# Substitutions in a nanobody modelled against a SelB winged-helix domain protein

The target was an elongation factor SelB fourth winged-helix domain-containing protein from Actinomycetes.

Target sequence: MFHAPDADELASLGLGTRELAAAERTGRLLRLHDGIVLLPTAPALAMRTLTRLEQPFTTSQAQQALNTTRRIVVPLLEYLDSRVWTRRLDANHRVVVGQNH

Starting nanobody sequence: QVQLQESGGGLVQPGGSLRLSCAASGSISSLNYIGWYRQDPGKGRELVALIRRNGRIKYAGSVKGRFTISRDNAKNTVYLEMSSLKPEDTAVYYCNAMQKLSEGIVELFWGQGTQVTVSS

A model of the two together, with the target as the first chain:
Amino acid sequence: MFHAPDADELASLGLGTRELAAAERTGRLLRLHDGIVLLPTAPALAMRTLTRLEQPFTTSQAQQALNTTRRIVVPLLEYLDSRVWTRRLDANHRVVVGQNH
Amino acid sequence: QVQLQESGGGLVQPGGSLRLSCAASGSISSLNYIGWYRQDPGKGRELVALIRRNGRIKYAGSVKGRFTISRDNAKNTVYLEMSSLKPEDTAVYYCNAMQKLSEGIVELFWGQGTQVTVSS
């Protein structure tokens, strides 16, 4: 579910910097820092899982719950923080933050 | 609307003890957790200890065996009993709590902090 191609895999698919930017602009993929590429639905799917975790949760707990690697979960969590879908409480702990309504 | 106020910080020698208190302006029995973070100016903030509604406790590895968290629901107060204090425990200690309001919506509460200094 949260699997991302590495740099060699992206190159083998013909997805260089220009191709990735084009696909991102058209909403076909989500580009995170460190060269991580995910489907645009990945953040919402992650939130469904993270909401069910005991709060606060750790980076390792998120990695295990999403069945993914540290290479993928760290930039994903930072993206969620930037969207204010999660809030980082320290280097390793976060909470899921609800939307104000 | 829960307000948290810390007290009990101060200057202590290595090996000494302190007791921090966190008084809440409302019931702590409804909070999903309440506990302590600390922040040293040269380091990031880190979890120290928390106690959950069901009584389950978590400690940071660096304080386990030396610190004890407890609560008094009747007084709406959480305590951190610190013993065998070391210079690396020097930090501002913040009380923190979370209340889940509904699915996917939480409210976080922070106190203003109390300084603990461990120094000769």
């Amino acid at each position: 579910m949260f699997h991302a191609p590495d740099a060699d895999e992206l190159a083998s698919l013909g997805l260089g910097t220009r191709e990735l930017a084009a696909a991102e602009r058209t909403g076909r993929l989500l580009r995170l820092h460190d060269g991580i590429v995910l489907l645009p639905t990945a953040p919402a799917l992650a939130m469904r899982t993270l909401t069910r975790l005991e709060q606060p949760f750790t980076t390792s707990q998120a990695q295990q719950a999403l069945n993914t690697t540290r290479r993928i979960v760290v930039p994903l969590l930072e993206y969620l923080d930037s969207r204010v879908w999660t809030r980082r409480l320290d280097a390793n702990h976060r909470v899921v933050v609800g939307q104000n309504h | 609307q829960v307000q948290l106020q810390e007290s009990g910080g101060g200057l202590v020698q290595p090996g000494g003890s302190l007791r921090l208190s966190c008084a809440a302006s409302g019931s702590i029995s409804s909070l999903n957790y309440i506990g302590w973070y600390r922040q040293d100016p040269g380091k990031g903030r880190e979890l120290v200890a928390l106690i959950r509604r069901n009584g389950r406790i978590k400690y940071a590895g660096s304080v386990k065996g030396r610190f004890t968290i407890s609560r008094d629901n009747a007084k709406n107060t959480v305590y951190l009993e610190m013993s065998s204090l070391k210079p690396e425990d020097t930090a501002v200690y913040y009380c923190n709590a979370m209340q889940k309001l509904s699915e996917g919506i939480v409210e976080l509460f922070w106190g203003q902090g109390t300084q603990v200094t461990v120094s000769s």

All structures and effects on binding described here are computed estimates, presumably reasonable but never measured.

## R56N

Engineered into the starting design, the R56N substitution in CDR2 (numbering is sequential along each chain) was predicted to preserve binding. Binder Arg56 had formed a salt bridge with Glu54 in a target loop. The shorter, uncharged asparagine made no lasting contact, and the nanobody adopted a different pose. The starting sequence remained the working design.

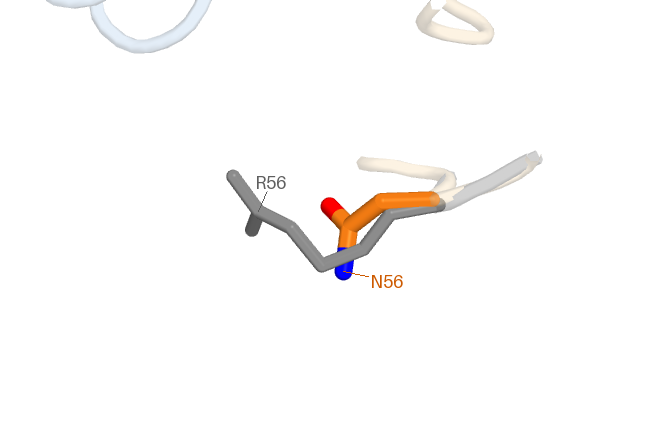
R56N, with the old binder laid onto the new pose, the old side chain gray and the new one orange; target residues, blue elsewhere, are too distant to appear. Here and below, any dashes link polar atoms that lie close in one sampled model; a bond that most other predictions lack is treated as absent in the text.

## L50I

The L50I change in CDR2 hurt predicted binding and was discarded. Binder Leu50 had rested against target Pro56, whereas the variant could not be placed reliably on the target. Isoleucine is similarly hydrophobic but branches closer to the backbone, so side-chain shape probably mattered here.

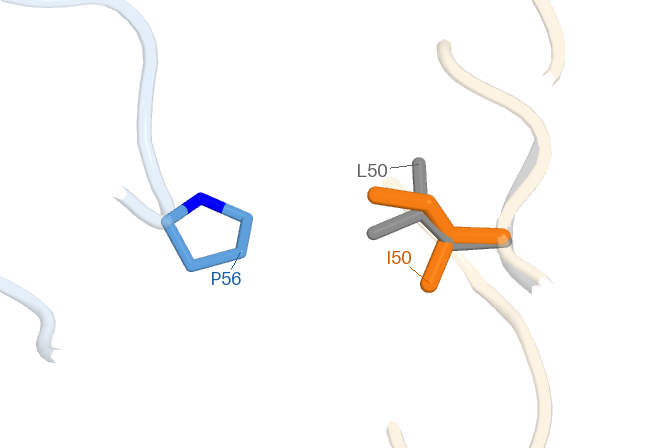
L50I beside target Pro56, with the variant laid onto the earlier pose.

## R56G

Carrying R56G, the binder was unchanged in predicted binding relative to the working design. Like asparagine, glycine gave up the salt bridge to target Glu54, found no stable replacement and came with an altered pose. The bridge therefore appeared dispensable, although it may have helped set the orientation. Binder Arg56 was retained.

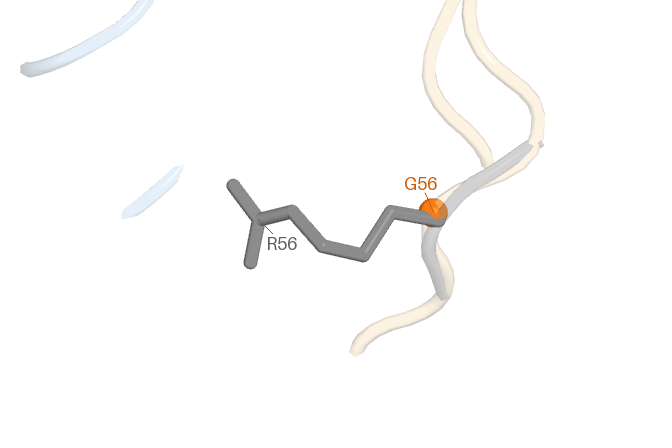
R56G, with the old binder laid onto the new pose and no target residue near enough to be drawn.

## L108D

Computationally, the binder carrying L108D in CDR3 bound unfavorably compared with the working design. Binder Leu108 had lain against Arg87 and Val95 on the target's strands. Although aspartate could in principle pair with arginine, no dependable pose emerged, perhaps because a charged group was a poor replacement for a nonpolar contact. The variant was dropped.

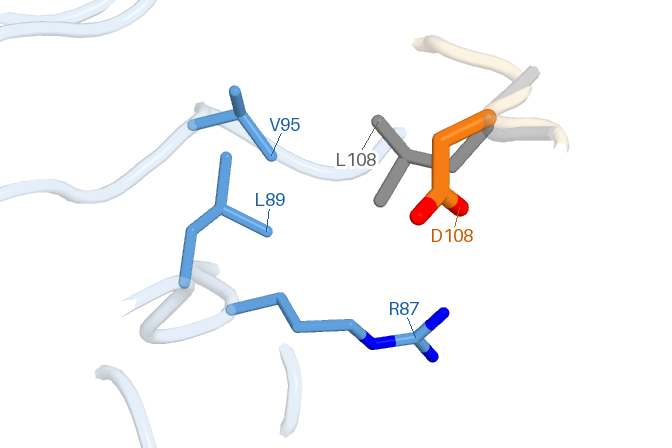
L108D superimposed on the earlier pose, with target Arg87, Leu89 and Val95.

## L108A

Due to L108A, the modelled interaction was undermined, and leucine was kept. Alanine introduced no charge, yet the binding arrangement again became uncertain. Its single methyl group was probably too small to cover the surface that leucine had occupied at target Arg87 and Val95.

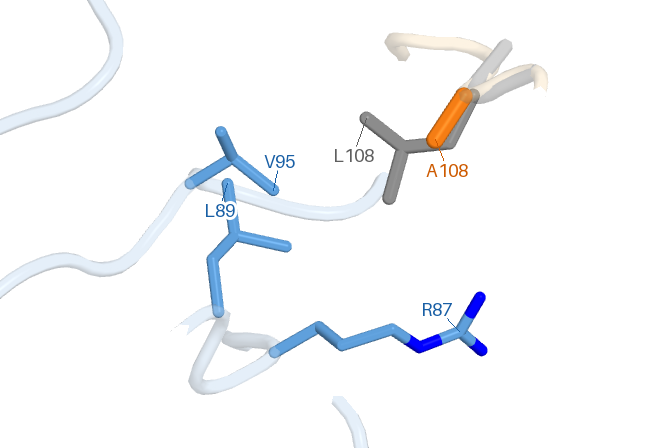
L108A laid onto the earlier pose, near target Arg87, Leu89 and Val95.

## L108P

Introduced into the working design, L108P was predicted to loosen binding and was not adopted. Leucine's fit against target Arg87 and Val95 gave way to a poorly defined complex. Proline is nonpolar, but its ring has little reach and restricts the backbone, and either property could have been responsible.

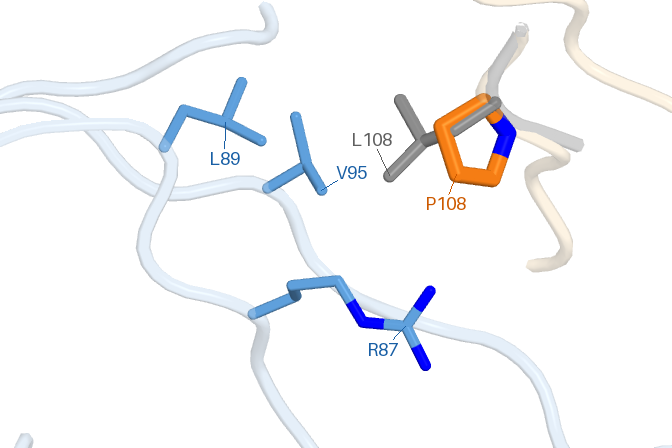
L108P and target Arg87, Leu89 and Val95, shown in the earlier pose.

## G104L

The G104L change in CDR3 hurt computed binding, so glycine stayed. Binder Gly104 had shared a backbone-to-backbone hydrogen bond with target Gly98, and with leucine the nanobody had no convincing placement. Leucine may have disfavored the conformation that the loop held in this design, but the contacts did not establish a cause.

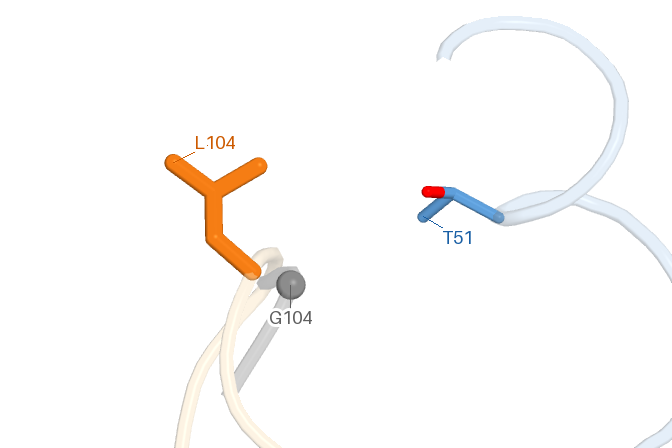
G104L overlaid on the earlier pose, with target Thr51.

## L108E

Carrying L108E, the binder was impaired in predicted binding relative to the working design, and the variant was set aside. Glutamate reaches farther than aspartate but likewise yielded no trustworthy pose. The patch formed by target Arg87 and Val95 seemed to prefer leucine's hydrocarbon to an acidic partner, despite its positive charge.

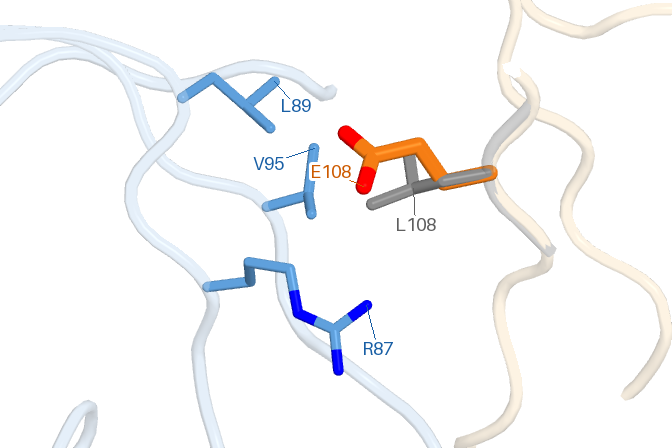
L108E placed in the earlier pose beside target Arg87, Leu89 and Val95.

## R52W

Computationally, the binder carrying R52W in CDR2 bound favorably compared with the working design. Binder Arg52 had leaned on target Glu54, formed a salt bridge with it and hydrogen-bonded to the backbone of target Gln55. Tryptophan lost the salt bridge but kept the other interactions and also lay against target Pro56.

The indole probably suited this loop because it combines a hydrogen-bond donor with a broad face that fits well against a proline ring. R52W entered the working design.

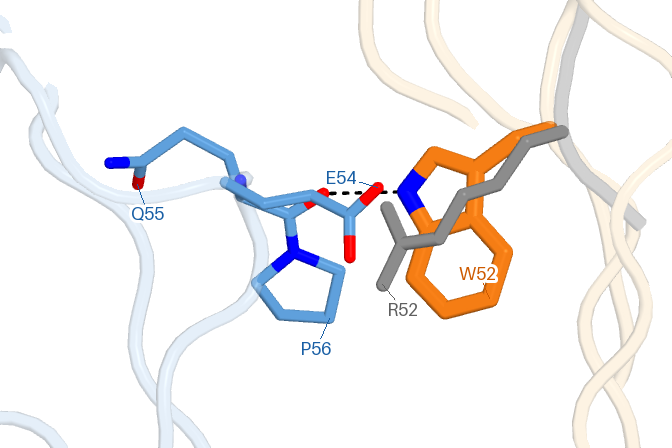
R52W with target Glu54, Gln55 and Pro56.

## V106G

Due to V106G in CDR3, the predicted interaction was greatly reinforced, and the substitution was carried forward. Binder Val106 had touched target Val97, whereas glycine formed a backbone-to-backbone hydrogen bond with target Val96. Binder Ile105 and Leu108 took up contact with target Val97, while binder Glu103 lost its contact with target Thr51.

Removing the branched side chain plausibly let CDR3 settle closer to the target strand, exchanging a nonpolar contact for main-chain pairing while neighboring residues compensated.

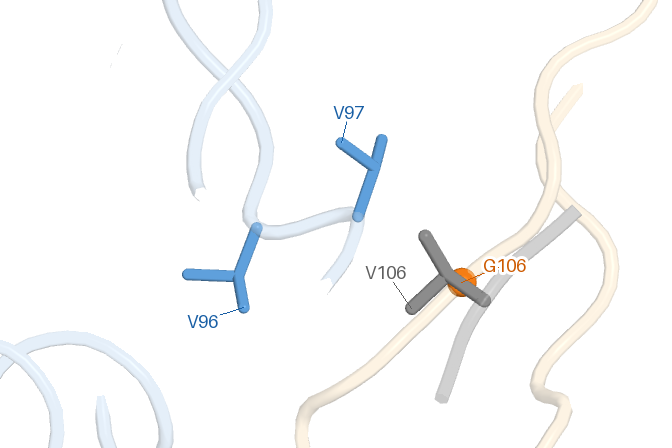
V106G with target Val96 and Val97.

## M98Y

Engineered into the working design, M98Y in CDR3 was predicted to tighten binding and was kept. Tyrosine maintained methionine's contacts with target Gln55 and Val95, and it also reached target Val96 and hydrogen-bonded to its backbone. A ring tipped with a hydroxyl appeared well matched to a strand offering both nonpolar side chains and an accessible main chain.

The rest of CDR3 also adjusted, which may have contributed. Binder Lys100 gained a hydrogen bond to the backbone of target Thr51, and the backbone of binder Gly104 bonded to the same residue. Binder Gly106 switched its backbone partner from target Val96 to Val97, which lost its contacts with binder Ile105 and Leu108.

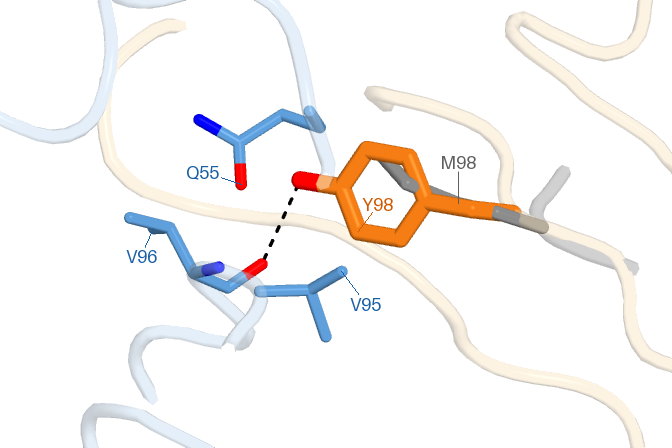
M98Y with target Gln55, Val95 and Val96.

## G104Y

The G104Y change was neutral for predicted binding and was not retained. In place of glycine's backbone hydrogen bond to target Thr51, tyrosine lay against target Met47, Arg48 and Thr51 and paired its backbone with that of target Gln99. Binder Lys100 and Glu103 also gained hydrogen bonds to Thr51.

Why these additions brought no benefit was unclear. Position 104 evidently could accept a large residue, although tyrosine was tested in a different CDR3 background from leucine.

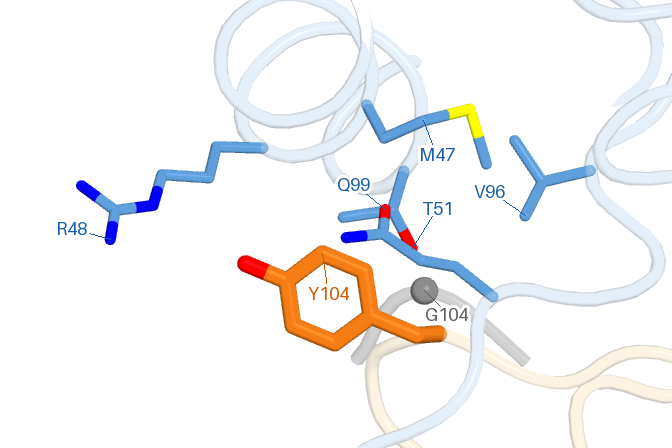
G104Y with target Met47, Arg48, Thr51, Val96 and Gln99.

## R56K

Carrying R56K, the binder was essentially unchanged in modelled binding relative to the working design. Lysine conserved the salt bridge with target Glu54 and also rested against it, while binder Glu103 gained a salt bridge with target Arg52. Keeping the charge at binder position 56 thus made as little difference as removing it had, and arginine stayed.

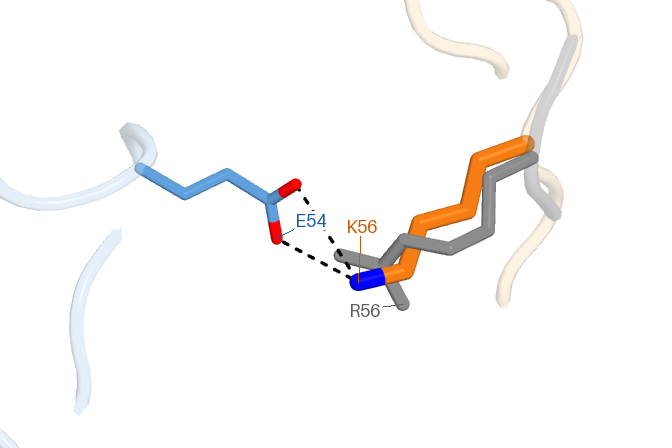
R56K with target Glu54.

## L108V

Computationally, the binder carrying L108V bound comparably to the working design, which kept leucine. Binder Leu108 by then contacted target Arg87, Leu89 and Val95, while the shorter valine reached only Arg87. A branched hydrophobic residue may have been sufficient here. Alternatively, the substitutions adopted since the earlier variants at this position may have made it more forgiving.

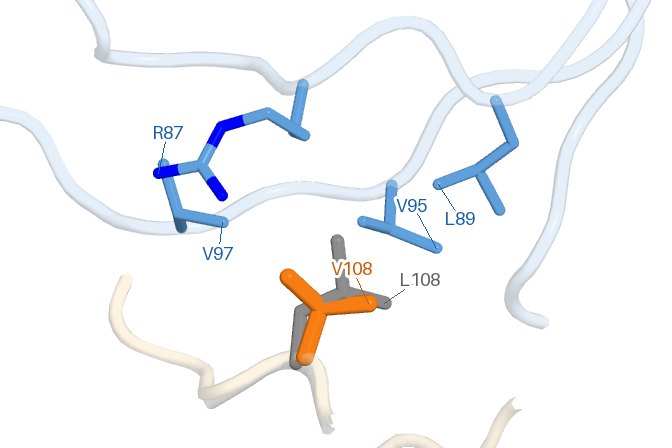
L108V with target Arg87, Leu89, Val95 and Val97.

## I105R

With I105R in CDR3, the predicted interaction was undisturbed. Binder Ile105 had only grazed target Thr51, Val96 and Val97, and arginine made similarly marginal contact with target Val97 and Gly98. This peripheral location probably explained why a charge was tolerated. The substitution was not carried forward.

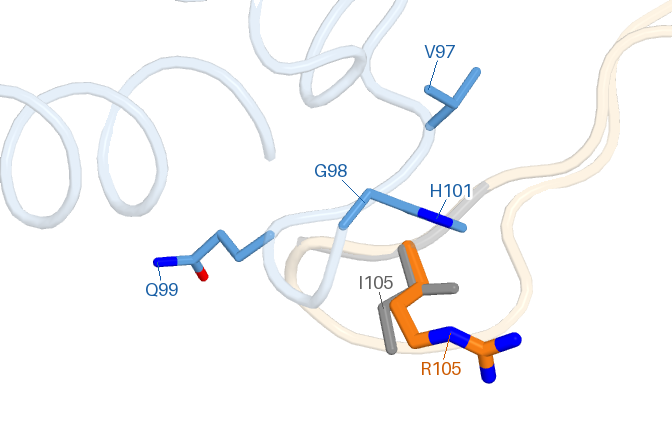
I105R with target Val97, Gly98, Gln99 and His101.

## K100R

Built into the working design, K100R in CDR3 was predicted to preserve binding. Arginine kept lysine's hydrogen bond to the backbone of Thr51, in a target helix, and added another to the same residue. Such bonds compete with water, which may explain the lack of a net gain. Lysine was retained.

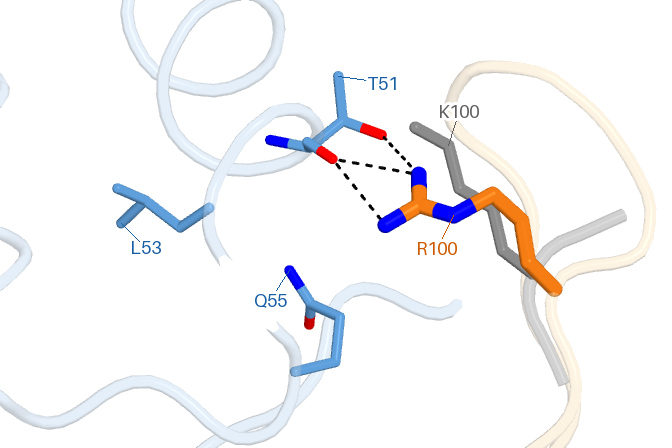
K100R with target Thr51, Leu53 and Gln55.

## Y33W

The Y33W change in CDR1 hurt predicted binding and was rejected. Binder Tyr33 had nestled against target Gln55, Pro56 and Val95. Tryptophan still touched Pro56, hydrogen-bonded to the Gln55 backbone and contacted target Leu89 instead of Val95.

Elsewhere, binder Tyr37 gained a hydrogen bond to target Asp90, but binder Leu47 lost both its backbone bond to Asp90 and its contact with target His93. Binder Trp52 also parted from target Pro56. The larger ring seemed to gain its contacts at the expense of its neighbors.

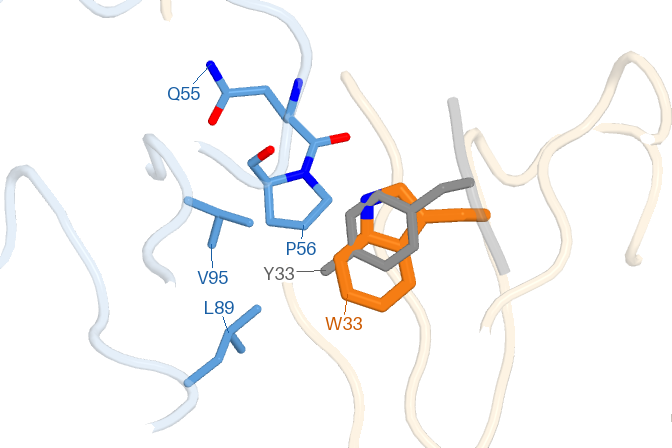
Y33W with target Gln55, Pro56, Leu89 and Val95.

## The design combining R52W, M98Y and V106G

The best design carried R52W, M98Y and V106G and was predicted to bind far better than the starting nanobody.

Final sequence: QVQLQESGGGLVQPGGSLRLSCAASGSISSLNYIGWYRQDPGKGRELVALIWRNGRIKYAGSVKGRFTISRDNAKNTVYLEMSSLKPEDTAVYYCNAYQKLSEGIGELFWGQGTQVTVSS

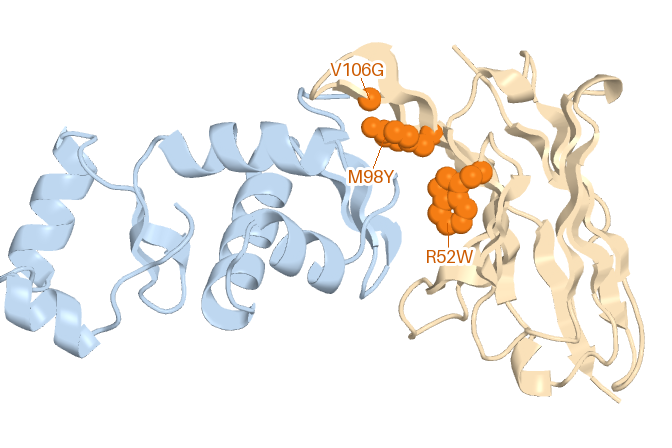
The final complex, with the target pale blue, the binder pale orange and the side chains that differ from the start as orange spheres.

## What the predictions favored

Around the target's Glu54–Pro56 loop, the predictions favored a closely fitted aromatic and aliphatic surface made of binder Tyr33, Leu50 and Trp52. Along target Val95–Val97 and nearby Arg87, they favored a hydrogen-bonding aromatic at binder position 98, glycine at 106 for backbone pairing, and a branched hydrophobic residue at 108. Binder Tyr37, Arg45, Leu47 and Lys58 engaged target Leu89, Asp90 and His93 but were never varied, so their preferences remained unknown.

Binder positions 56, 100 and 105 tolerated the replacements tried without benefiting, and position 104 accepted tyrosine in the improved design but not leucine in the starting one. The predictions argued against tryptophan at 33, isoleucine at 50, and acidic residues, alanine or proline at 108. Overall, they favored well-fitted nonpolar surfaces and hydrogen bonds to the target's backbone over additional charge pairing.